Substitutions in an antibody Fv against translation initiation factor 1

The target was translation initiation factor 1 (eIF-1/SUI1) from Cyanophyceae.

Target sequence: MTKNRVVYREFGVPEEDDSDNNVVDLPPQQQNPRIQVTRRGKGGKTVTEVTGFQTTPENLAKLTKQLKNQCGTGGTSKEQAIEIQGDCSQKILQILLGLGYKAKISGK

Starting Fv, numbered sequentially along each chain: VH: QITLKESGPTLVKPTQTLTLTCTFSGFSLDTDPFGVSWIRQPPGKALEWLASIKFLDYKAYNPSLKSRLTVTKDTSKNQVVLTMTNMDPVDTATYYCARAEYTSFAYWGQGTLVTVSS VL: DIQMTQSPSSLSTSVGDRVTITCRASQDIDTLLAWYQQKPGKAPKLLIYDASTLQSGVASRFSGSGSGTDFTFTISSLQPEDVATYFCQQGYDYPVTFGQGTKLEIK

Predicted starting complex, target first:
Amino acid sequence: MTKNRVVYREFGVPEEDDSDNNVVDLPPQQQNPRIQVTRRGKGGKTVTEVTGFQTTPENLAKLTKQLKNQCGTGGTSKEQAIEIQGDCSQKILQILLGLGYKAKISGK
Amino acid sequence: QITLKESGPTLVKPTQTLTLTCTFSGFSLDTDPFGVSWIRQPPGKALEWLASIKFLDYKAYNPSLKSRLTVTKDTSKNQVVLTMTNMDPVDTATYYCARAEYTSFAYWGQGTLVTVSS
Amino acid sequence: DIQMTQSPSSLSTSVGDRVTITCRASQDIDTLLAWYQQKPGKAPKLLIYDASTLQSGVASRFSGSGSGTDFTFTISSLQPEDVATYFCQQGYDYPVTFGQGTKLEIK
Repeated sequence: MTKNRVVYREFGVPEEDDSDNNVVDLPPQQQNPRIQVTRRGKGGKTVTEVTGFQTTPENLAKLTKQLKNQCGTGGTSKEQAIEIQGDCSQKILQILLGLGYKAKISGK
Repeated sequence: QITLKESGPTLVKPTQTLTLTCTFSGFSLDTDPFGVSWIRQPPGKALEWLASIKFLDYKAYNPSLKSRLTVTKDTSKNQVVLTMTNMDPVDTATYYCARAEYTSFAYWGQGTLVTVSS
Repeated sequence: DIQMTQSPSSLSTSVGDRVTITCRASQDIDTLLAWYQQKPGKAPKLLIYDASTLQSGVASRFSGSGSGTDFTFTISSLQPEDVATYFCQQGYDYPVTFGQGTKLEIK
């Protein structure tokens, strides 16, 4: 986790702005997400994992929603990573490149 | 149905700032990930991508022109505005706004010719 | 920047002939290549995306192939309405770049 500084109010601000000083939110062109298809659970369930984001949890959640909608499947986000059900690696690559990320499929 | 249309001045003097507006329908910059891009074509020459603005206000600029370009949006009006400073006769071109599907430009405005001359 | 080089720069051939245009990228762009048709005074029209996928509503005589750095666009049987300039475009990395175009004419 990296840190970003937010102006702190001198009175009446209950929390320190450490979360705000720790906010990472890089432009897509400075992010290099990596796409990997993996198998999870019994029966060989396939997921597409995307790692290496450097953005806010809010933006990651919004991006996850877009990936789910475009791939027509389920998914979730956690700690700078997105998981999409099934093998959606090529479509996710095209979406992320179209948004400006320097994305690659791992193992290629 | 997705449509886009460019508007703005057709004649600009050298050193002036060009402001072009793209008005679109059939999608929203708040919910559509692919956004709007500006692309120009000098007469008889190749297309040149200028800038893009996408959902979450993600912006990208052609590095060779980045110091001269600004792209902004007005989501309530379904408009994107391109500003290009310090115009020169070599910037004479047809200016298009376009919408990508993924990495390809599936939808184009009709284009507007901007002539830069004294 | 990724340079896109088209060949030939112009081509004159007959109705019914097979037309082939090539596009070379200066680096590996996977399949992230599109082909456009542009008629004088008109905006470009997307014909093919992802190297080989035909855009909806585009005639089946148009096709594309390739991956990596070398790509081919084909018109299987040239029609009079196909007189235009054709461009390739890479979508792999910013800045987005276009080929210089191939002007296609009928003898």

All structures and binding effects described here were computed, and none was tested by experiment.

Trial 1, light Tyr94→Phe, left the modelled interaction about as strong as before. In CDR-L3, the tyrosine had rested against target Gln29 and Gly100 and formed a hydrogen bond to the backbone of target Gly98. Phenylalanine, which lacks the hydroxyl, kept only the Gly100 contact, suggesting that the bond brought little net benefit. The starting sequence remained the working design.

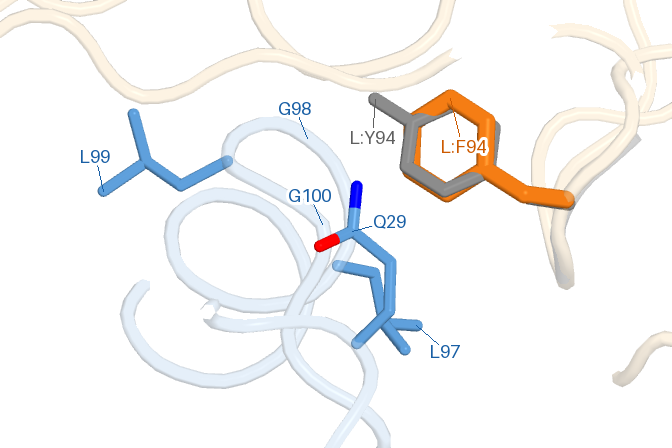
Light Tyr94→Phe, with the old side chain in gray, the new one in orange, and target residues including Gln29, Gly98 and Gly100 in blue. Only one of the repeated predictions is pictured each time, with dashes for its possible hydrogen bonds; some don't hold up in repeat predictions, and the text doesn't count them.

In trial 2, light Asp50→Leu scored level with the working design. This CDR-L2 position exchanged a hydrogen bond to target Gln94 for packing against the same residue. Elsewhere, heavy Phe34 reached target Ile95, while heavy Tyr58 lost target Tyr101 and light Leu32 lost target Gln94. The gains and losses may have cancelled, and the aspartate stayed.

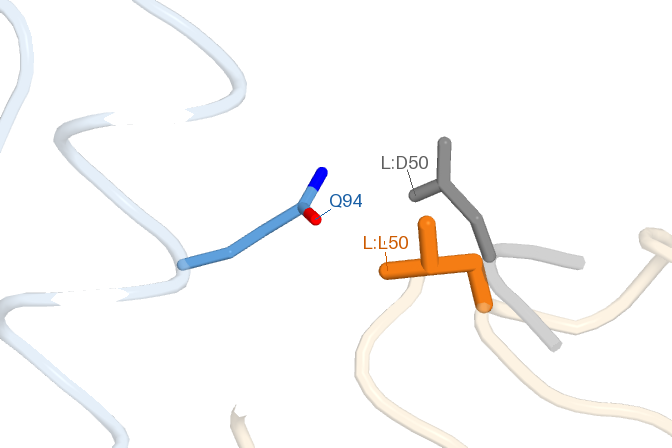
Light Asp50→Leu beside target Gln94.

Trial 3 made heavy Tyr58→Phe, and the modelled interaction got weaker. This CDR-H2 tyrosine had lain against target Pro28 and Tyr101, with a hydrogen bond to the latter. The variant could not be placed reliably on the target, so its contacts were unknown, but the missing hydroxyl was a plausible cause. Tyrosine was retained.

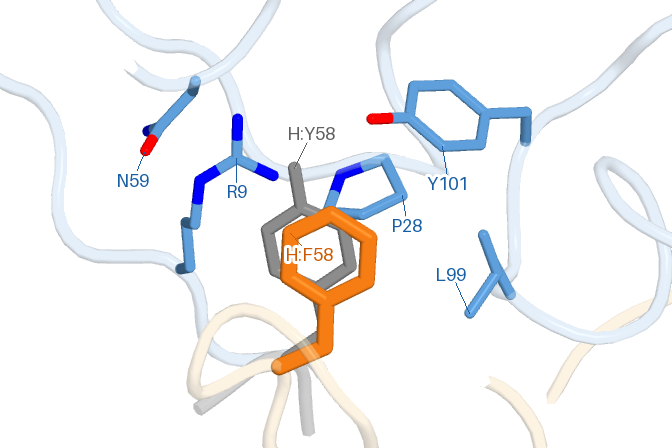
Heavy Tyr58→Phe among target Pro28, Asn59, Leu99 and Tyr101.

With light Leu32→Phe in trial 4, the Fv was predicted to bind more tightly. The CDR-L1 leucine had touched Gln94 and Leu97 on a target helix, and phenylalanine kept both while extending to target Leu93. Heavy Phe34 also gained contacts with target Ile95, Gly98 and Leu99. The broader ring probably covered more of the helix's nonpolar surface and may have helped seat the heavy chain. The substitution entered the working design.

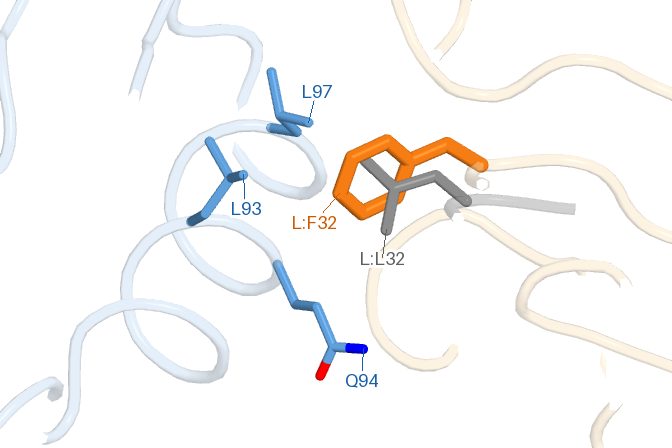
Light Leu32→Phe with target Leu93, Gln94 and Leu97.

Heavy Phe55→Gln, in trial 5, scored far below the working design. The CDR-H2 ring had nestled among target Leu63, Gln66 and Leu99, bridging two helical stretches. No dependable arrangement emerged for the variant. A flexible, polar amide was presumably a poor replacement for a ring between leucines, and the substitution was dropped.

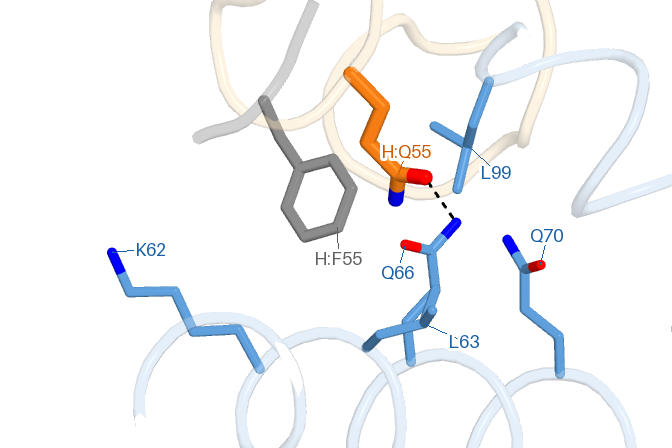
Heavy Phe55→Gln near target Lys62, Leu63, Gln66 and Leu99.

Trial 6 introduced heavy Leu56→Phe, which weakened the modelled interaction. In CDR-H2, leucine had met the helical target residues Asn59 and Lys62. Phenylalanine kept these and added target Leu63, and heavy Tyr58 picked up target Pro27. However, heavy Phe55 lost its own contact with Leu63. The larger side chain may therefore have displaced a better-placed neighbour. Leucine stayed.

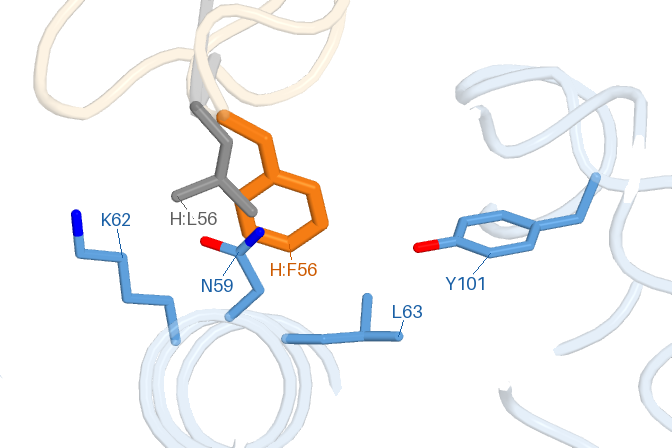
Heavy Leu56→Phe alongside target Asn59, Lys62 and Leu63.

Predicted binding was essentially unchanged by heavy Tyr58→Trp in trial 7. In the working design, tyrosine touched target Pro28 and Tyr101, whereas tryptophan touched target Arg9, Pro28 and Leu99. Unlike phenylalanine, both residues combine an aromatic surface with a hydrogen-bond donor, which might explain the tolerance, although neither model showed such a bond here. The substitution was not carried forward.

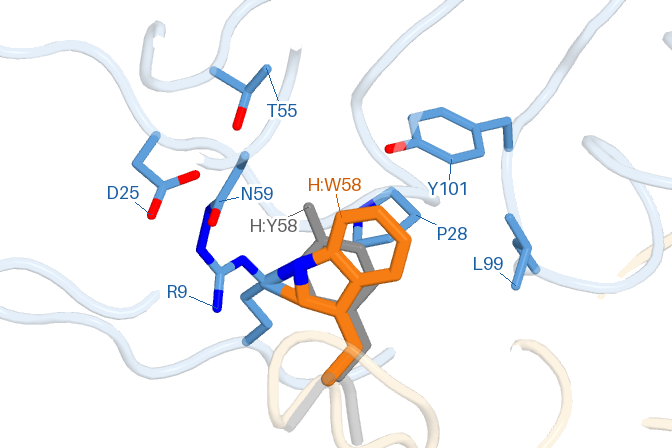
Heavy Tyr58→Trp with surrounding target residues, including Arg9, Pro28, Leu99 and Tyr101.

In trial 8, heavy Pro33→Glu made the modelled interaction much weaker. The CDR-H1 proline had sat against target Gln66, and the variant's position on the target was uncertain. Proline restricts the backbone, so glutamate may have loosened the loop as well as bringing a charge to a close contact. Proline was kept.

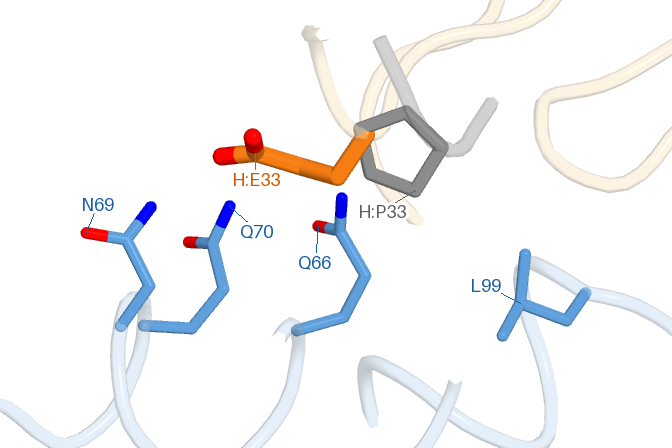
Heavy Pro33→Glu, laid onto the earlier design's pose, near target Gln66, Asn69 and Gln70.

The variant in trial 9, heavy Thr103→Ser, was predicted to bind far more weakly. This CDR-H3 threonine had leaned on target Leu97. Serine lacks only a methyl group, which may have supplied nonpolar contact or steadied the loop, but without a trustworthy model of the variant the size of the loss remained unexplained. The working design kept threonine.

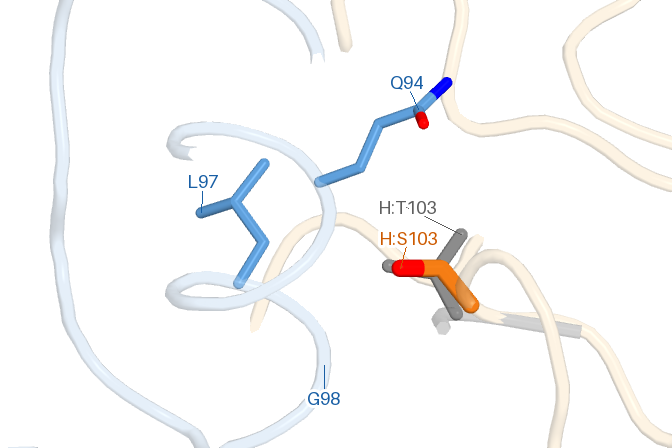
Heavy Thr103→Ser, superimposed on the earlier design's pose, with target Gln94, Leu97 and Gly98.

Trial 10 repeated light Tyr94→Phe, now in the presence of light Phe32, and it scored above the working design. Here the tyrosine touched target Gln29 and Gly100 but no longer bonded to target Gly98. Phenylalanine retained only Gln29, so the contacts did not explain the gain. One possibility was that an unpaired hydroxyl had been costly to shield from water. The substitution was adopted, and the contrast with trial 1 showed that an effect can depend on the surrounding sequence.

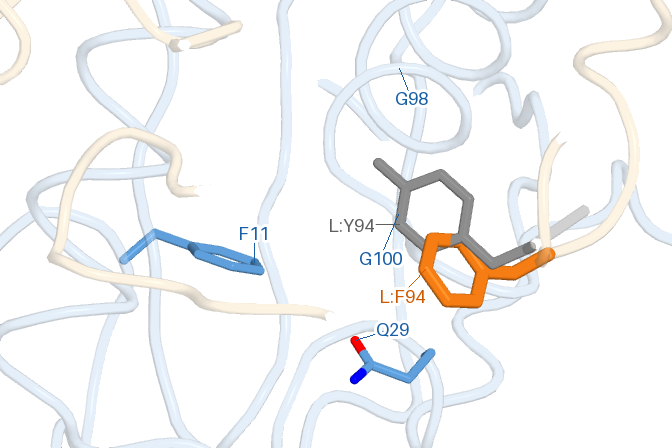
Light Tyr94→Phe amid target Phe11, Gln29, Gly98 and Gly100.

The modelled interaction got stronger with heavy Lys54→Asp in trial 11. The CDR-H2 lysine had donated a hydrogen bond to the backbone of target Gly98 and touched target Leu99, and aspartate kept only the Leu99 contact. Heavy Tyr102 also lost a hydrogen bond to target Lys91. Heavy Tyr58, however, gained hydrogen bonds to target Asp25 and Thr55 and a contact with target Pro27. The benefit may thus have been indirect, with the shorter, oppositely charged residue letting the loop settle differently. Aspartate was carried forward.

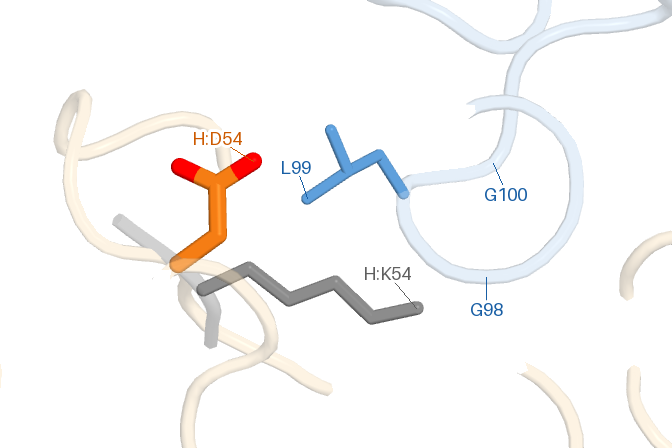
Heavy Lys54→Asp next to target Gly98, Leu99 and Gly100.

Trial 12, heavy Lys59→Tyr, scored far below the working design. This CDR-H2 lysine had only grazed target Gln29, and the variant gave no reliable bound structure. So slight a contact could not account for the loss, a reminder that a peripheral residue is not necessarily free to vary. The substitution was discarded.

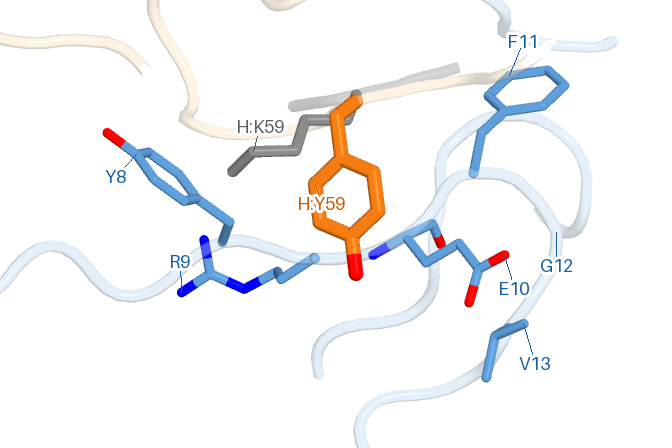
Heavy Lys59→Tyr with the target segment from Tyr8 to Val13.

In trial 13, heavy Gly35→Pro led to tighter predicted binding. The CDR-H1 glycine had made no consistent contact, whereas the proline ring lay against target Gly98 and Leu99 at the end of a helix. Heavy Tyr102 lost its hydrogen bond to target Gln70. Added nonpolar contact, perhaps with a stiffer loop, apparently outweighed that loss, and proline joined the working design.

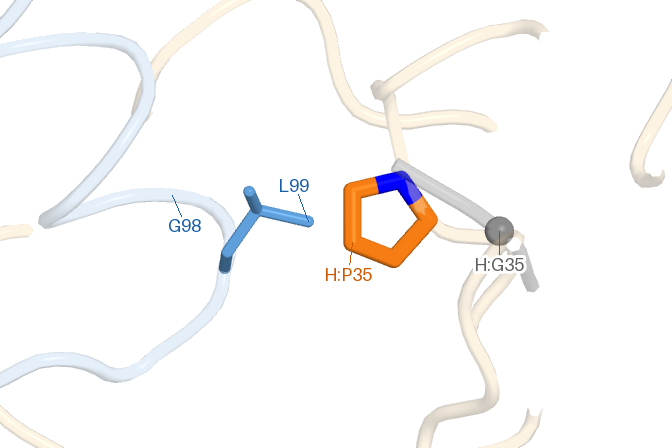
Heavy Gly35→Pro beside target Gly98 and Leu99.

Heavy Tyr58→Leu greatly weakened the modelled interaction in trial 14. By then the tyrosine formed hydrogen bonds with target Asp25, Thr55 and Asn59 and lay along the target loop at Asp25, Pro27 and Pro28. Leucine reached only Pro28. Heavy Tyr102 regained its bond to target Gln70 but lost contact with target Lys91, and heavy Phe34 parted from Gln70. Together with trials 3 and 7, this suggested that the site favored a large ring bearing a polar group. Tyrosine stayed.

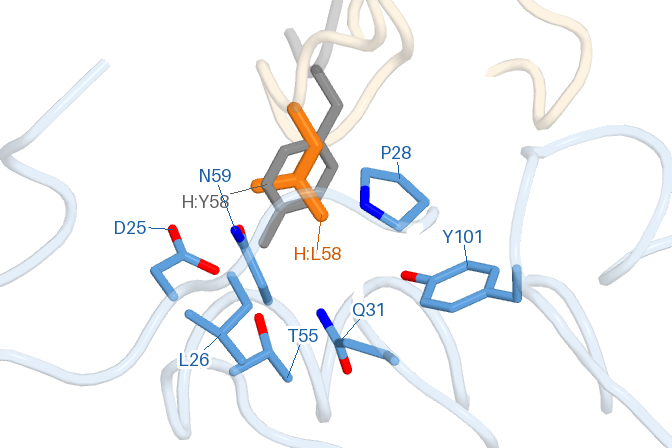
Heavy Tyr58→Leu among target Asp25, Pro28, Thr55 and Asn59.

Trial 15 made heavy Thr103→Glu, and the Fv was predicted to bind much more weakly. Threonine had fitted against target Gln94 and Leu97, while glutamate merely brushed target Gln94 and Gly98. Target Phe11 gained a backbone hydrogen bond with heavy Lys59 and contacts with heavy Pro63 and light Pro95, but these did not compensate. Since serine had also fared badly, the position seemed to need a compact side chain with some nonpolar surface. Threonine was retained.

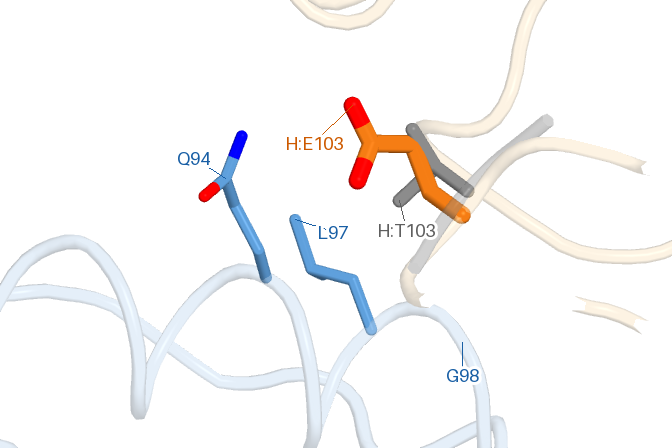
Heavy Thr103→Glu near target Gln94, Leu97 and Gly98.

The best design carried heavy Gly35→Pro + heavy Lys54→Asp + light Leu32→Phe + light Tyr94→Phe. It scored far above the starting Fv, and its interface was predicted with confidence.

Final sequence: VH: QITLKESGPTLVKPTQTLTLTCTFSGFSLDTDPFPVSWIRQPPGKALEWLASIDFLDYKAYNPSLKSRLTVTKDTSKNQVVLTMTNMDPVDTATYYCARAEYTSFAYWGQGTLVTVSS VL: DIQMTQSPSSLSTSVGDRVTITCRASQDIDTFLAWYQQKPGKAPKLLIYDASTLQSGVASRFSGSGSGTDFTFTISSLQPEDVATYFCQQGYDFPVTFGQGTKLEIK

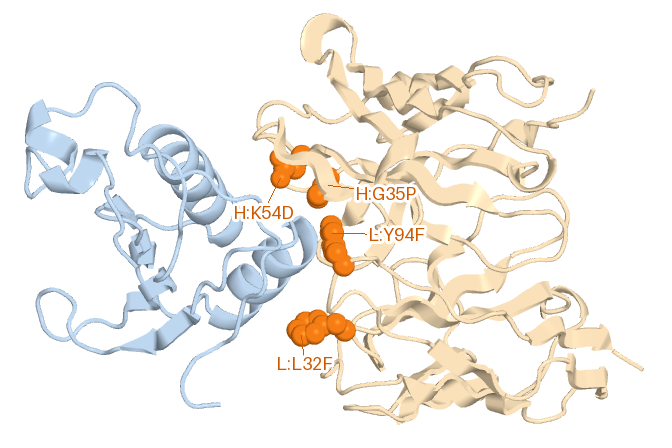
The whole final complex, with the target in pale blue, the Fv in pale orange and the substituted side chains as orange spheres.

The predictions favored a binder that covered the target's helical leucines with well-fitted nonpolar groups. These were an aromatic ring at heavy 55 against target Leu63 and Leu99, another at light 32 against target Leu93 and Leu97, proline at heavy 35 over target Gly98 and Leu99, and threonine at heavy 103 beside target Leu97. Proline at heavy 33 and leucine at heavy 56 suited the helical stretch from target Asn59 to Gln70. Toward the target's loops, the models preferred a polar aromatic residue at heavy 58, aspartate over lysine at nearby heavy 54, and phenylalanine at light 94 once light Phe32 was present. Heavy Tyr102 against target Lys91, Gln94 and Ile95, and the salt bridge from light Asp93 to target Lys102, also belonged to the interface but were never varied.

The predictions argued against glutamate at heavy 33 or 103, glutamine at heavy 55, trimming heavy Thr103 to serine, purely nonpolar replacements for heavy Tyr58, and bulky rings at heavy 56 or 59.